# A nanobody against a bacterial four-helix bundle protein

The starting design is a 116-residue nanobody that sits on two loops, and the adjoining helices, of a bacterial four-helix bundle protein. All structures and binding effects described here come from prediction, not from laboratory measurement.

Target sequence: MERKNINRGFKKLRVWQDSVSLYVMASDIFVIFPYVLRKTASQAIDSAHSVSRNIAEGYCRRSIKEYLNLLNIALGSCGEFYSCYESFKQAGQINSEQYEKLDQLHYKVENGLISLIKSLQKKLRNGEWEETFELE

Starting nanobody: QVQLVESGGGLVQPGGRLRLSCAASGFTSNPYVMQWYRQSPGTERELVAAILSSISTTDYGDSVKGRFTISRDNAKTTVYLEMNSLKPEDTATYYCSAFNEGQYYWGRGTQVTVSS

Computed backbone of the complex, before any changes:
């Protein structure tokens, strides 16, 4: 993984791109929930958004250990979001088509996160990480 | 085919009471959320009350709190709105609504008129 003095390099990560798409999908589906469910909908949308936020925050940390820590938090948010839309399906709040769209994209994000984490763990073990902004 | 049929509307004097009913049919299971909305001439449609399928969780619009009570009978898939202390401002067409499987369903409405 090569950084080129562009702090916005997380935008090139497929897992980040997919997590933003997951947030958009969650917003579109849950925004129509009745007012009595507004807090529940907001909480679910926030958990999806938290995935992309923690990926970006972790990427911007210079330490690989801090990056891995934030990615672990992102993975936790991924689990929280899964629990939300699984619960919505069981409660009859979303239909099977909505559930399948969410689950397909969530599965892609979750596996992308796991793959990235495994890749970084290998780099950590091999000492293959540059923590400075400039080469000396 | 999903249907929501309201009944119980009518003309009533200020301070009076009415009970609205909404019979739901065509759902494969009881709708998760049942609601009452209203719309009066010159205004936008507004939420009056909502009730969940579970243990009587309810929510009310600010203008009707303490005067209106929503309830449901899941065995008959029917929702009720008990309206007490009616005011001229409550005059509107009242619509029954259900939210189920990511979709809203609407009845045709019943007229409530509060007038001397």
């Amino acid at each position: 993984m090569e950084r080129k003095n562009i702090n916005r390099g997380f935008k090139k990560l497929r897992v980040w791109q997919d997590s933003v798409s997951l947030y958009v999908m969650a917003s579109d589906i849950f925004v129509i929930f009745p007012y009595v469910l507004r807090k529940t909908a907001s909480q679910a949308i926030d958990s999806a958004h938290s995935v992309s936020r923690n990926i970006a925050e972790g990427y911007c940390r210079r330490s690989i250990k801090e990056y891995l820590n934030l990615l672990n938090i992102a993975l936790g948010s991924c689990g929280e979001f899964y629990s939300c839309y699984e619960s919505f399906k069981q409660a009859g709040q979303i239909n099977s088509e909505q559930y399948e769209k969410l689950d397909q994209l969530h599965y892609k994000v979750e596996n992308g996160l796991i793959s990235l984490i495994k890749s970084l763990q290998k780099k950590l073990r091999n000492g293959e990480w540059e923590e400075t902004f400039e080469l000396e | 085919q999903v249907q929501l049929v309201e009944s119980g509307g009518g003309l009533v004097q200020p301070g009076g009471r009415l009970r609205l009913s909404c019979a739901a049919s065509g759902f494969t299971s009881n709708p998760y959320v049942m609601q009452w909305y209203r719309q009066s001439p010159g205004t936008e449609r507004e939420l009056v009350a909502a009730i969940l399928s579970s243990i009587s969780t309810t929510d009310y619009g600010d203008s009707v709190k303490g005067r209106f009570t929503i309830s449901r009978d899941n065995a008959k898939t029917t929702v009720y709105l008990e309206m007490n202390s009616l005011k001229p401002e409550d005059t509107a067409t009242y619509y029954c609504s259900a939210f189920n499987e990511g979709q809203y369903y609407w009845g045709r409405g019943t007229q409530v008129t509060v007038s001397s």

Residues are numbered sequentially along each chain, not by an antibody scheme.

The binder's CDR1 places Tyr32 against target Leu37, Ala91 and Gln93, and Val33 against target Pro34 and Val36. In CDR2, Ala50, Leu52 and Asp59 gather around target Val36, with Asp59 also forming a salt bridge to target Arg38. In CDR3, Phe99 rests on target Phe33, Pro34 and Gln93, while Glu101, Gly102 and Tyr104 hydrogen-bond to the two target loops.

Each variant edits the best design so far, called the reference, and is compared with it. All edits are on the binder.

## The CDR2 edge and the target's Gly92 loop

Variant 1 combines Asp59→Leu with Asn100→Asp and underperforms the starting design in silico. Leu59 lies against target Tyr35 and Val36 but cannot keep the salt bridge to target Arg38. Position 100 only grazes target Gly92 either way. The lost charge pair may matter, as may the new charge at 100. Neither edit is kept.

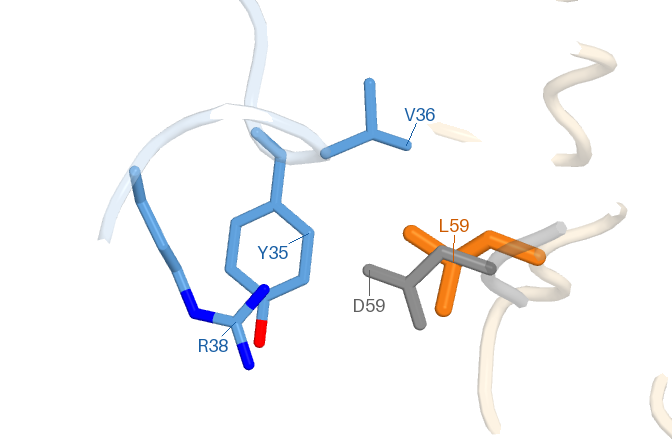
Asp59→Leu beside target Tyr35, Val36 and Arg38, with the old side chain gray, the new one orange and target residues blue. Each close-up shows one of several predicted models, with close polar atoms joined by dashes; the text goes by what most predictions agree on, which may be fewer bonds.

Variant 2 makes Tyr32→Thr, Glu101→Tyr and Gly102→Leu, and the modelled interface deteriorates sharply, leaving no reliable pose. In the reference, Glu101 and Gly102 pair backbone to backbone with target Gly92 and Gln93. Glycine is compact and flexible, so leucine could disrupt that close approach, though three simultaneous edits obscure the cause. The reference stands.

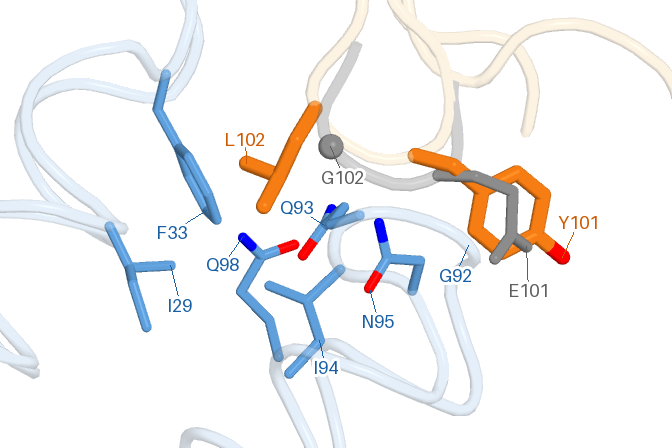
Glu101→Tyr and Gly102→Leu near target Gly92, Gln93, Ile94 and Asn95.

With Tyr32→Phe and Glu101→Gln, variant 3 outperforms the reference in silico and replaces it. Both residues keep their predecessors' contacts, and the binder's Phe99 now also reaches target Ile32. Dropping a hydroxyl and a negative charge may suit this surface, but the nearly unchanged contacts offer little explanation.

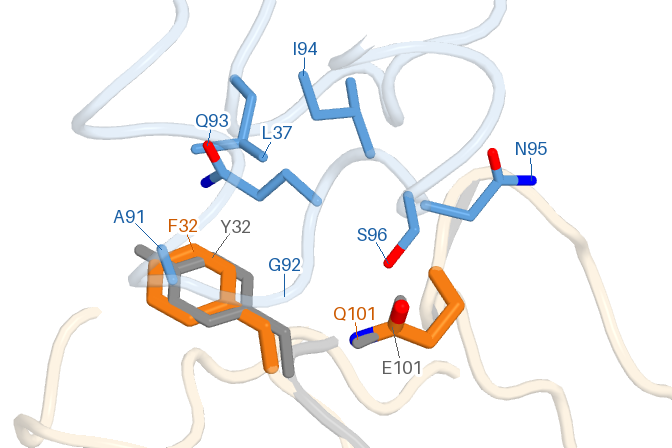
Glu101→Gln and Tyr32→Phe with target Leu37 and the stretch from Ala91 to Ser96.

## Around target Pro34, Tyr35 and Val36

The pairing of Gln35→Met and Phe99→Val in variant 4 is predicted to be very harmful. No dependable pose emerges, and both edits are dropped. The binder's Gln35 only brushes target Pro34, whereas its Phe99 spans target Ile32, Phe33, Pro34 and Gln93. Valine is probably too short to cover that patch.

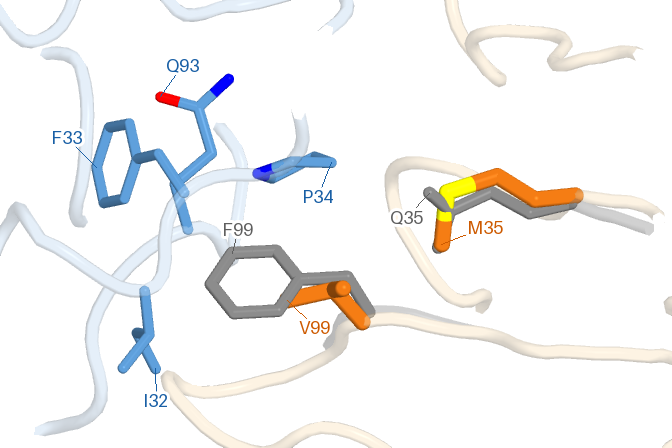
Phe99→Val and Gln35→Met near target Ile32, Phe33, Pro34 and Gln93.

Variant 5 brings Ala50→Glu, Asp59→Phe and Asn100→Gln, and the modelled interface improves. Where Ala50 only touches target Val36, Glu50 lies along target Pro34 and Tyr35 and hydrogen-bonds to the backbone of Tyr35 and Val36. Backbone NH groups near the start of a helix often lack partners, making a carboxylate a plausible match.

Position 59 shifts from target Val36 to Tyr35, ring against ring, while Gln100 remains peripheral. Elsewhere, the binder's Thr57 gains target Val36 and its Phe32 loses target Ala91. All three edits enter the reference and share the credit.

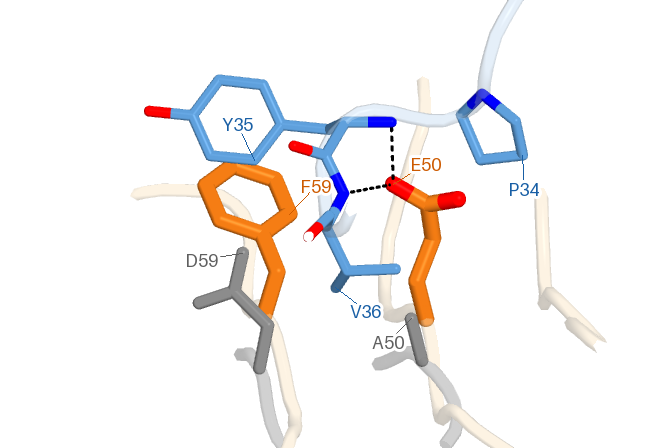
Ala50→Glu and Asp59→Phe beside target Pro34, Tyr35 and Val36.

## CDR3 over target Ile32

Carrying Phe99→Ile and Tyr104→Ile, variant 6 underperforms badly in silico and yields no trustworthy pose. In the reference both rings touch target Ile32, and Tyr104 hydrogen-bonds to its backbone. Isoleucine preserves hydrophobicity but offers neither a flat face nor a hydroxyl, which may explain the loss. The variant is discarded.

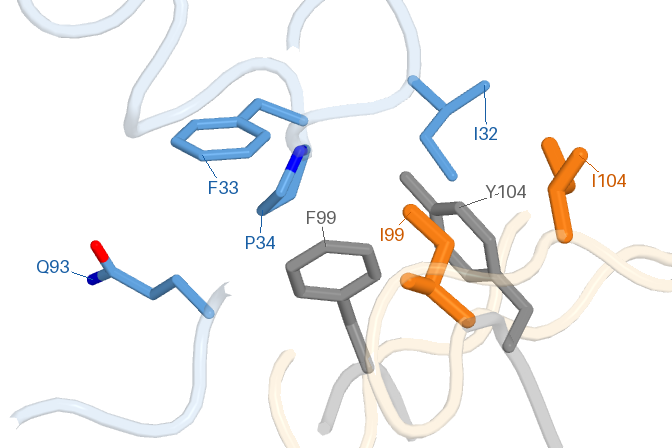
Phe99→Ile and Tyr104→Ile near target Ile32, Phe33, Pro34 and Gln93.

In variant 7, Gln101→Glu and Tyr104→Val make the modelled interface deteriorate greatly, so neither is kept. Glu101 retains the bonds to target Gly92 and Asn95. Val104 still touches target Ile32 but loses the hydrogen bond. The binder's Val33 and Thr57 leave target Val36, and its Glu50 trades target Pro34 for Val36. Since the starting design accommodates Glu101, losing the tyrosine is the likelier cause, though the restored charge may contribute.

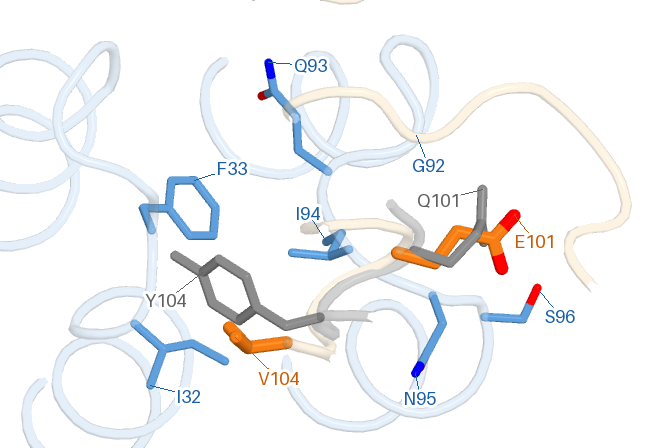
Gln101→Glu and Tyr104→Val with target Ile32, Phe33 and the stretch from Gly92 to Ser96.

## CDR1 and CDR2 between the target loops

Variant 8, with Phe32→Asn and Phe59→Leu, is predicted to be harmless but no better, and the reference stays. Asn32 gives up the ring's contact with target Leu37 and instead hydrogen-bonds to target Gln93 and the Ala91 backbone. Leu59 touches target Tyr35 and Val36, and the binder's Glu50 also gains Val36. Polar bonds seem able to substitute for aromatic packing at position 32.

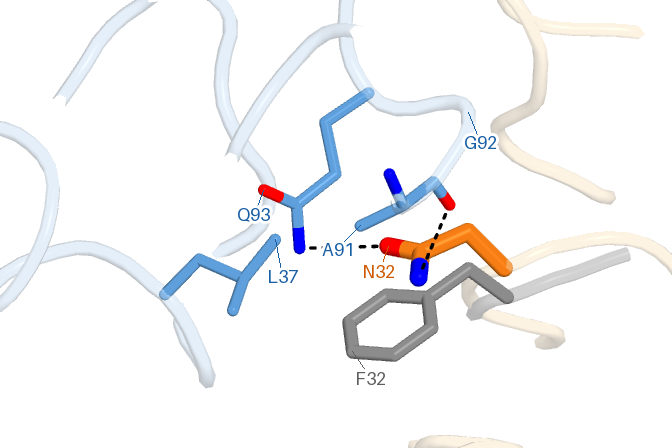
Phe32→Asn beside target Leu37, Ala91, Gly92 and Gln93.

Val33→Leu, Phe59→Tyr and Phe99→Met make up variant 9, which falls far short of the reference in silico and is set aside without a credible pose. The binder's Val33 normally fits against target Pro34 and Val36, where leucine may be too long. Tyrosine adds a hydroxyl to the ring facing target Tyr35, and flexible methionine may be a poor substitute for the rigid Phe99. Their effects cannot be separated.

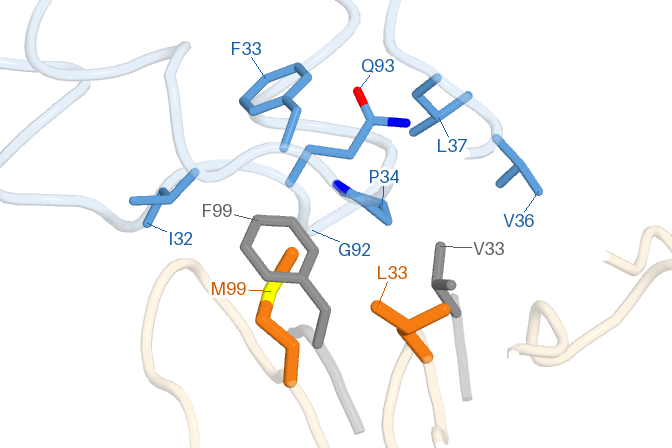
Phe99→Met and Val33→Leu near target Phe33, Pro34, Val36 and Gln93.

Variant 10 introduces Phe32→Thr and Leu52→Asp, a pair predicted to be helpful, and becomes the reference. Thr32 leaves target Leu37, stays against target Gln93 and hydrogen-bonds to the backbone of target Ala91 and Gly92. A short hydroxyl side chain plausibly suits exposed backbone at a helix end. Asp52 only skims target Val36, which Leu52 pressed against, so its contribution is unclear. Thr32 also appears in variant 2, suggesting that the trouble there lies in CDR3.

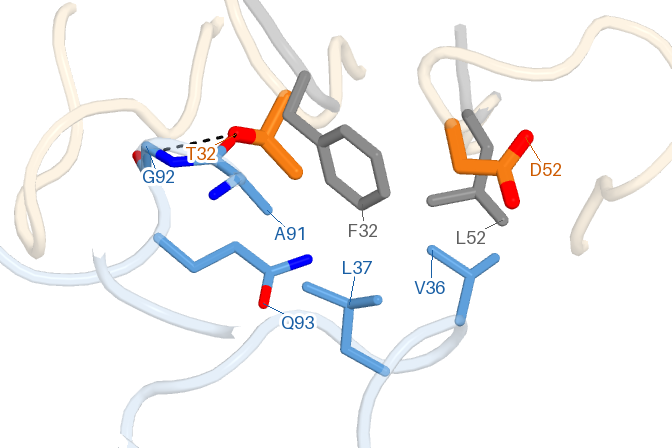
Phe32→Thr and Leu52→Asp with target Val36, Leu37, Ala91, Gly92 and Gln93.

After Met34→Leu and Thr58→Val, variant 11 performs about like the reference in silico and is not adopted. The binder's position 34 has no consistent target contact, and position 58 only brushes target Val36 before and after. Little change is unsurprising at such marginal sites.

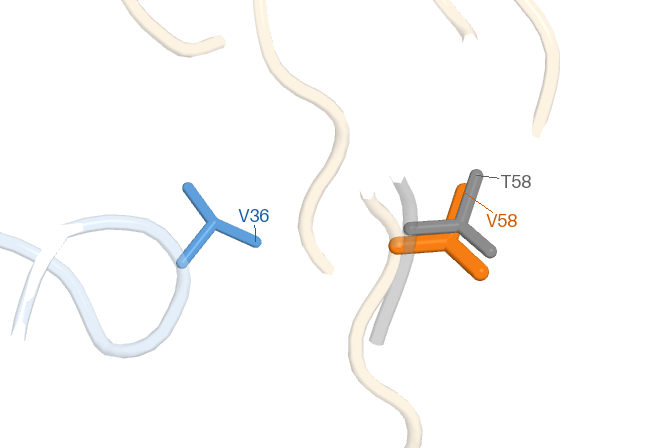
Thr58→Val near target Val36.

## CDR3 and the flanking contacts

Variant 12 pairs Phe59→Trp with Gly102→Arg, and the modelled interface deteriorates severely, with no reliable placement. Tryptophan enlarges the ring facing target Tyr35, while arginine puts a long, charged chain where the binder's backbone meets target Gln93. Crowding at either site is plausible, and the reference is unchanged.

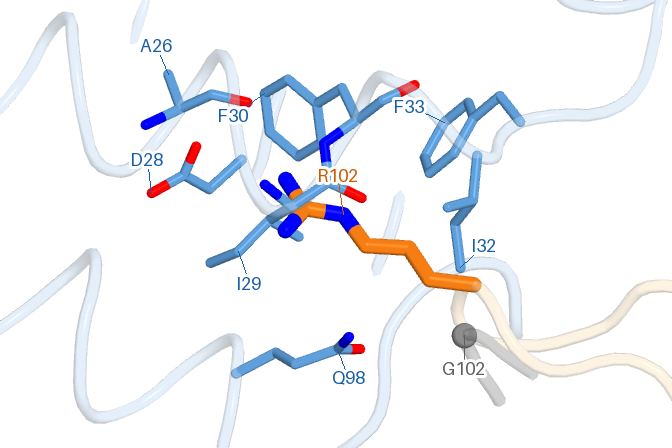
Gly102→Arg, laid onto the reference pose, near target Ile29, Phe30, Ile32, Phe33 and Gln98.

Thr32→Tyr and Phe99→Asn, in variant 13, are together predicted to be very harmful and are dropped. No convincing pose remains. Tyrosine removes the threonine that bonds to target Ala91 and Gly92, but the starting design accommodates it. Suspicion therefore falls on Asn99, a small polar residue facing a largely hydrophobic patch.

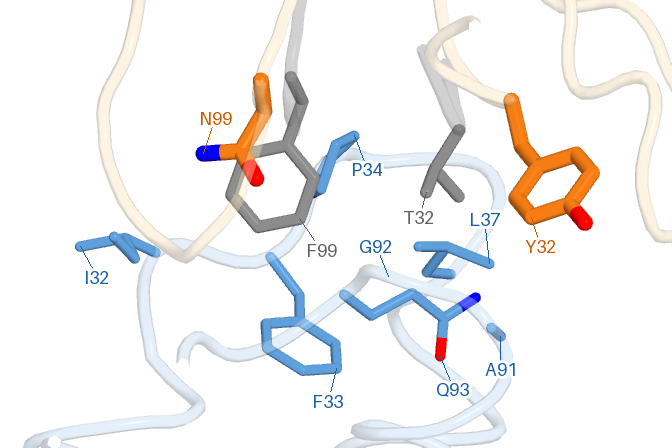
Phe99→Asn and Thr32→Tyr, laid onto the reference pose, near target Phe33, Pro34, Ala91 and Gln93.

Variant 14 combines Phe59→Leu with Gly102→Lys and underperforms heavily in silico, lacking a dependable pose. Leu59 sits against target Tyr35 in variant 8 without overall harm, which points to the lysine. As with leucine and arginine, a large side chain at 102 may prevent backbone pairing with target Gln93. The reference holds.

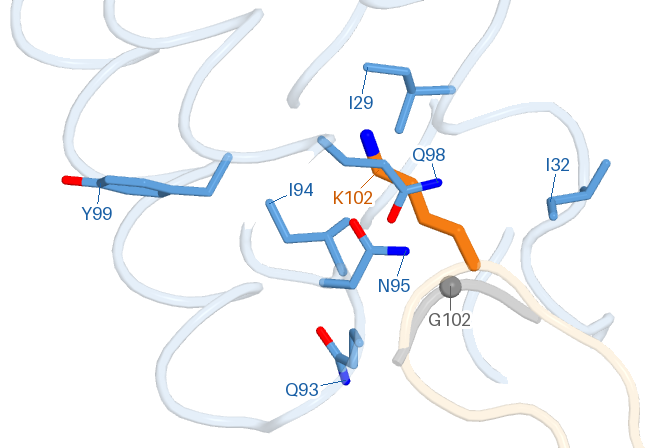
Gly102→Lys, laid onto the reference pose, near target Ile29, Ile32, Gln93, Ile94 and Gln98.

With Val33→Tyr, Phe59→Leu and Phe99→Val, variant 15 deteriorates drastically in the model, which gives no firm pose, and the edits are rejected. Tyrosine may overfill the space that the binder's Val33 occupies against target Pro34, Val36 and Leu37. Val99 again removes the central ring, probably a greater loss than the one at 59.

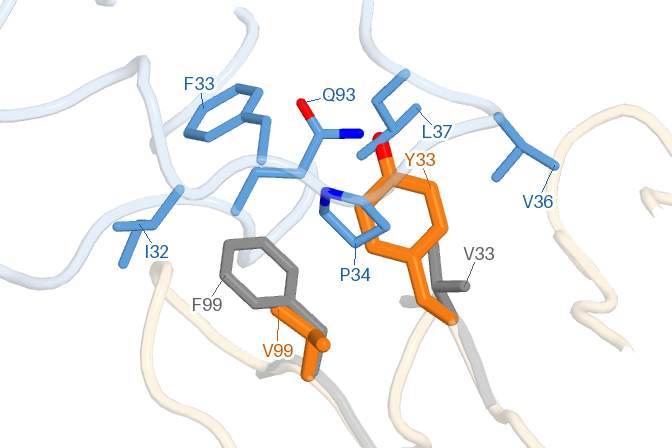
Val33→Tyr and Phe99→Val, laid onto the reference pose, near target Phe33, Pro34, Val36 and Leu37.

## The resulting interface

The best design is variant 10, which differs from the start by Tyr32→Thr, Ala50→Glu, Leu52→Asp, Asp59→Phe, Asn100→Gln and Glu101→Gln. It far outperforms the start in silico, although its predicted interface carries only moderate confidence.

Final nanobody: QVQLVESGGGLVQPGGRLRLSCAASGFTSNPTVMQWYRQSPGTERELVAEIDSSISTTFYGDSVKGRFTISRDNAKTTVYLEMNSLKPEDTATYYCSAFQQGQYYWGRGTQVTVSS

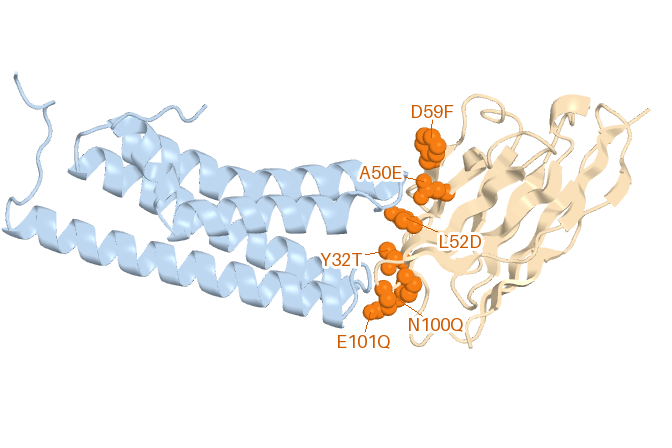
The final complex, with the target pale blue, the binder pale orange and side chains that differ from the start shown as orange spheres.

## What this target wants from a binder

The predictions favor a hydrophobic center bordered by hydrogen bonds to the target's backbone. On the binder, that means Phe99 over target Ile32, Phe33 and Pro34, a compact Val33 beside it, and Tyr104 bonding to target Ile32. Gly102 and Gln101 let CDR3 pair with target Gly92 and Gln93.

Around this center, the favored design has a small polar residue at 32 for target Ala91 and Gly92, glutamate at 50 for the Tyr35 backbone, and phenylalanine at 59 against the Tyr35 side chain, where leucine also appears workable.

The predictions argue against removing the rings at 99 or 104, enlarging Val33, or placing a bulky residue at 102. Because every variant changes several positions, these preferences are inferences from recurring patterns rather than isolated effects.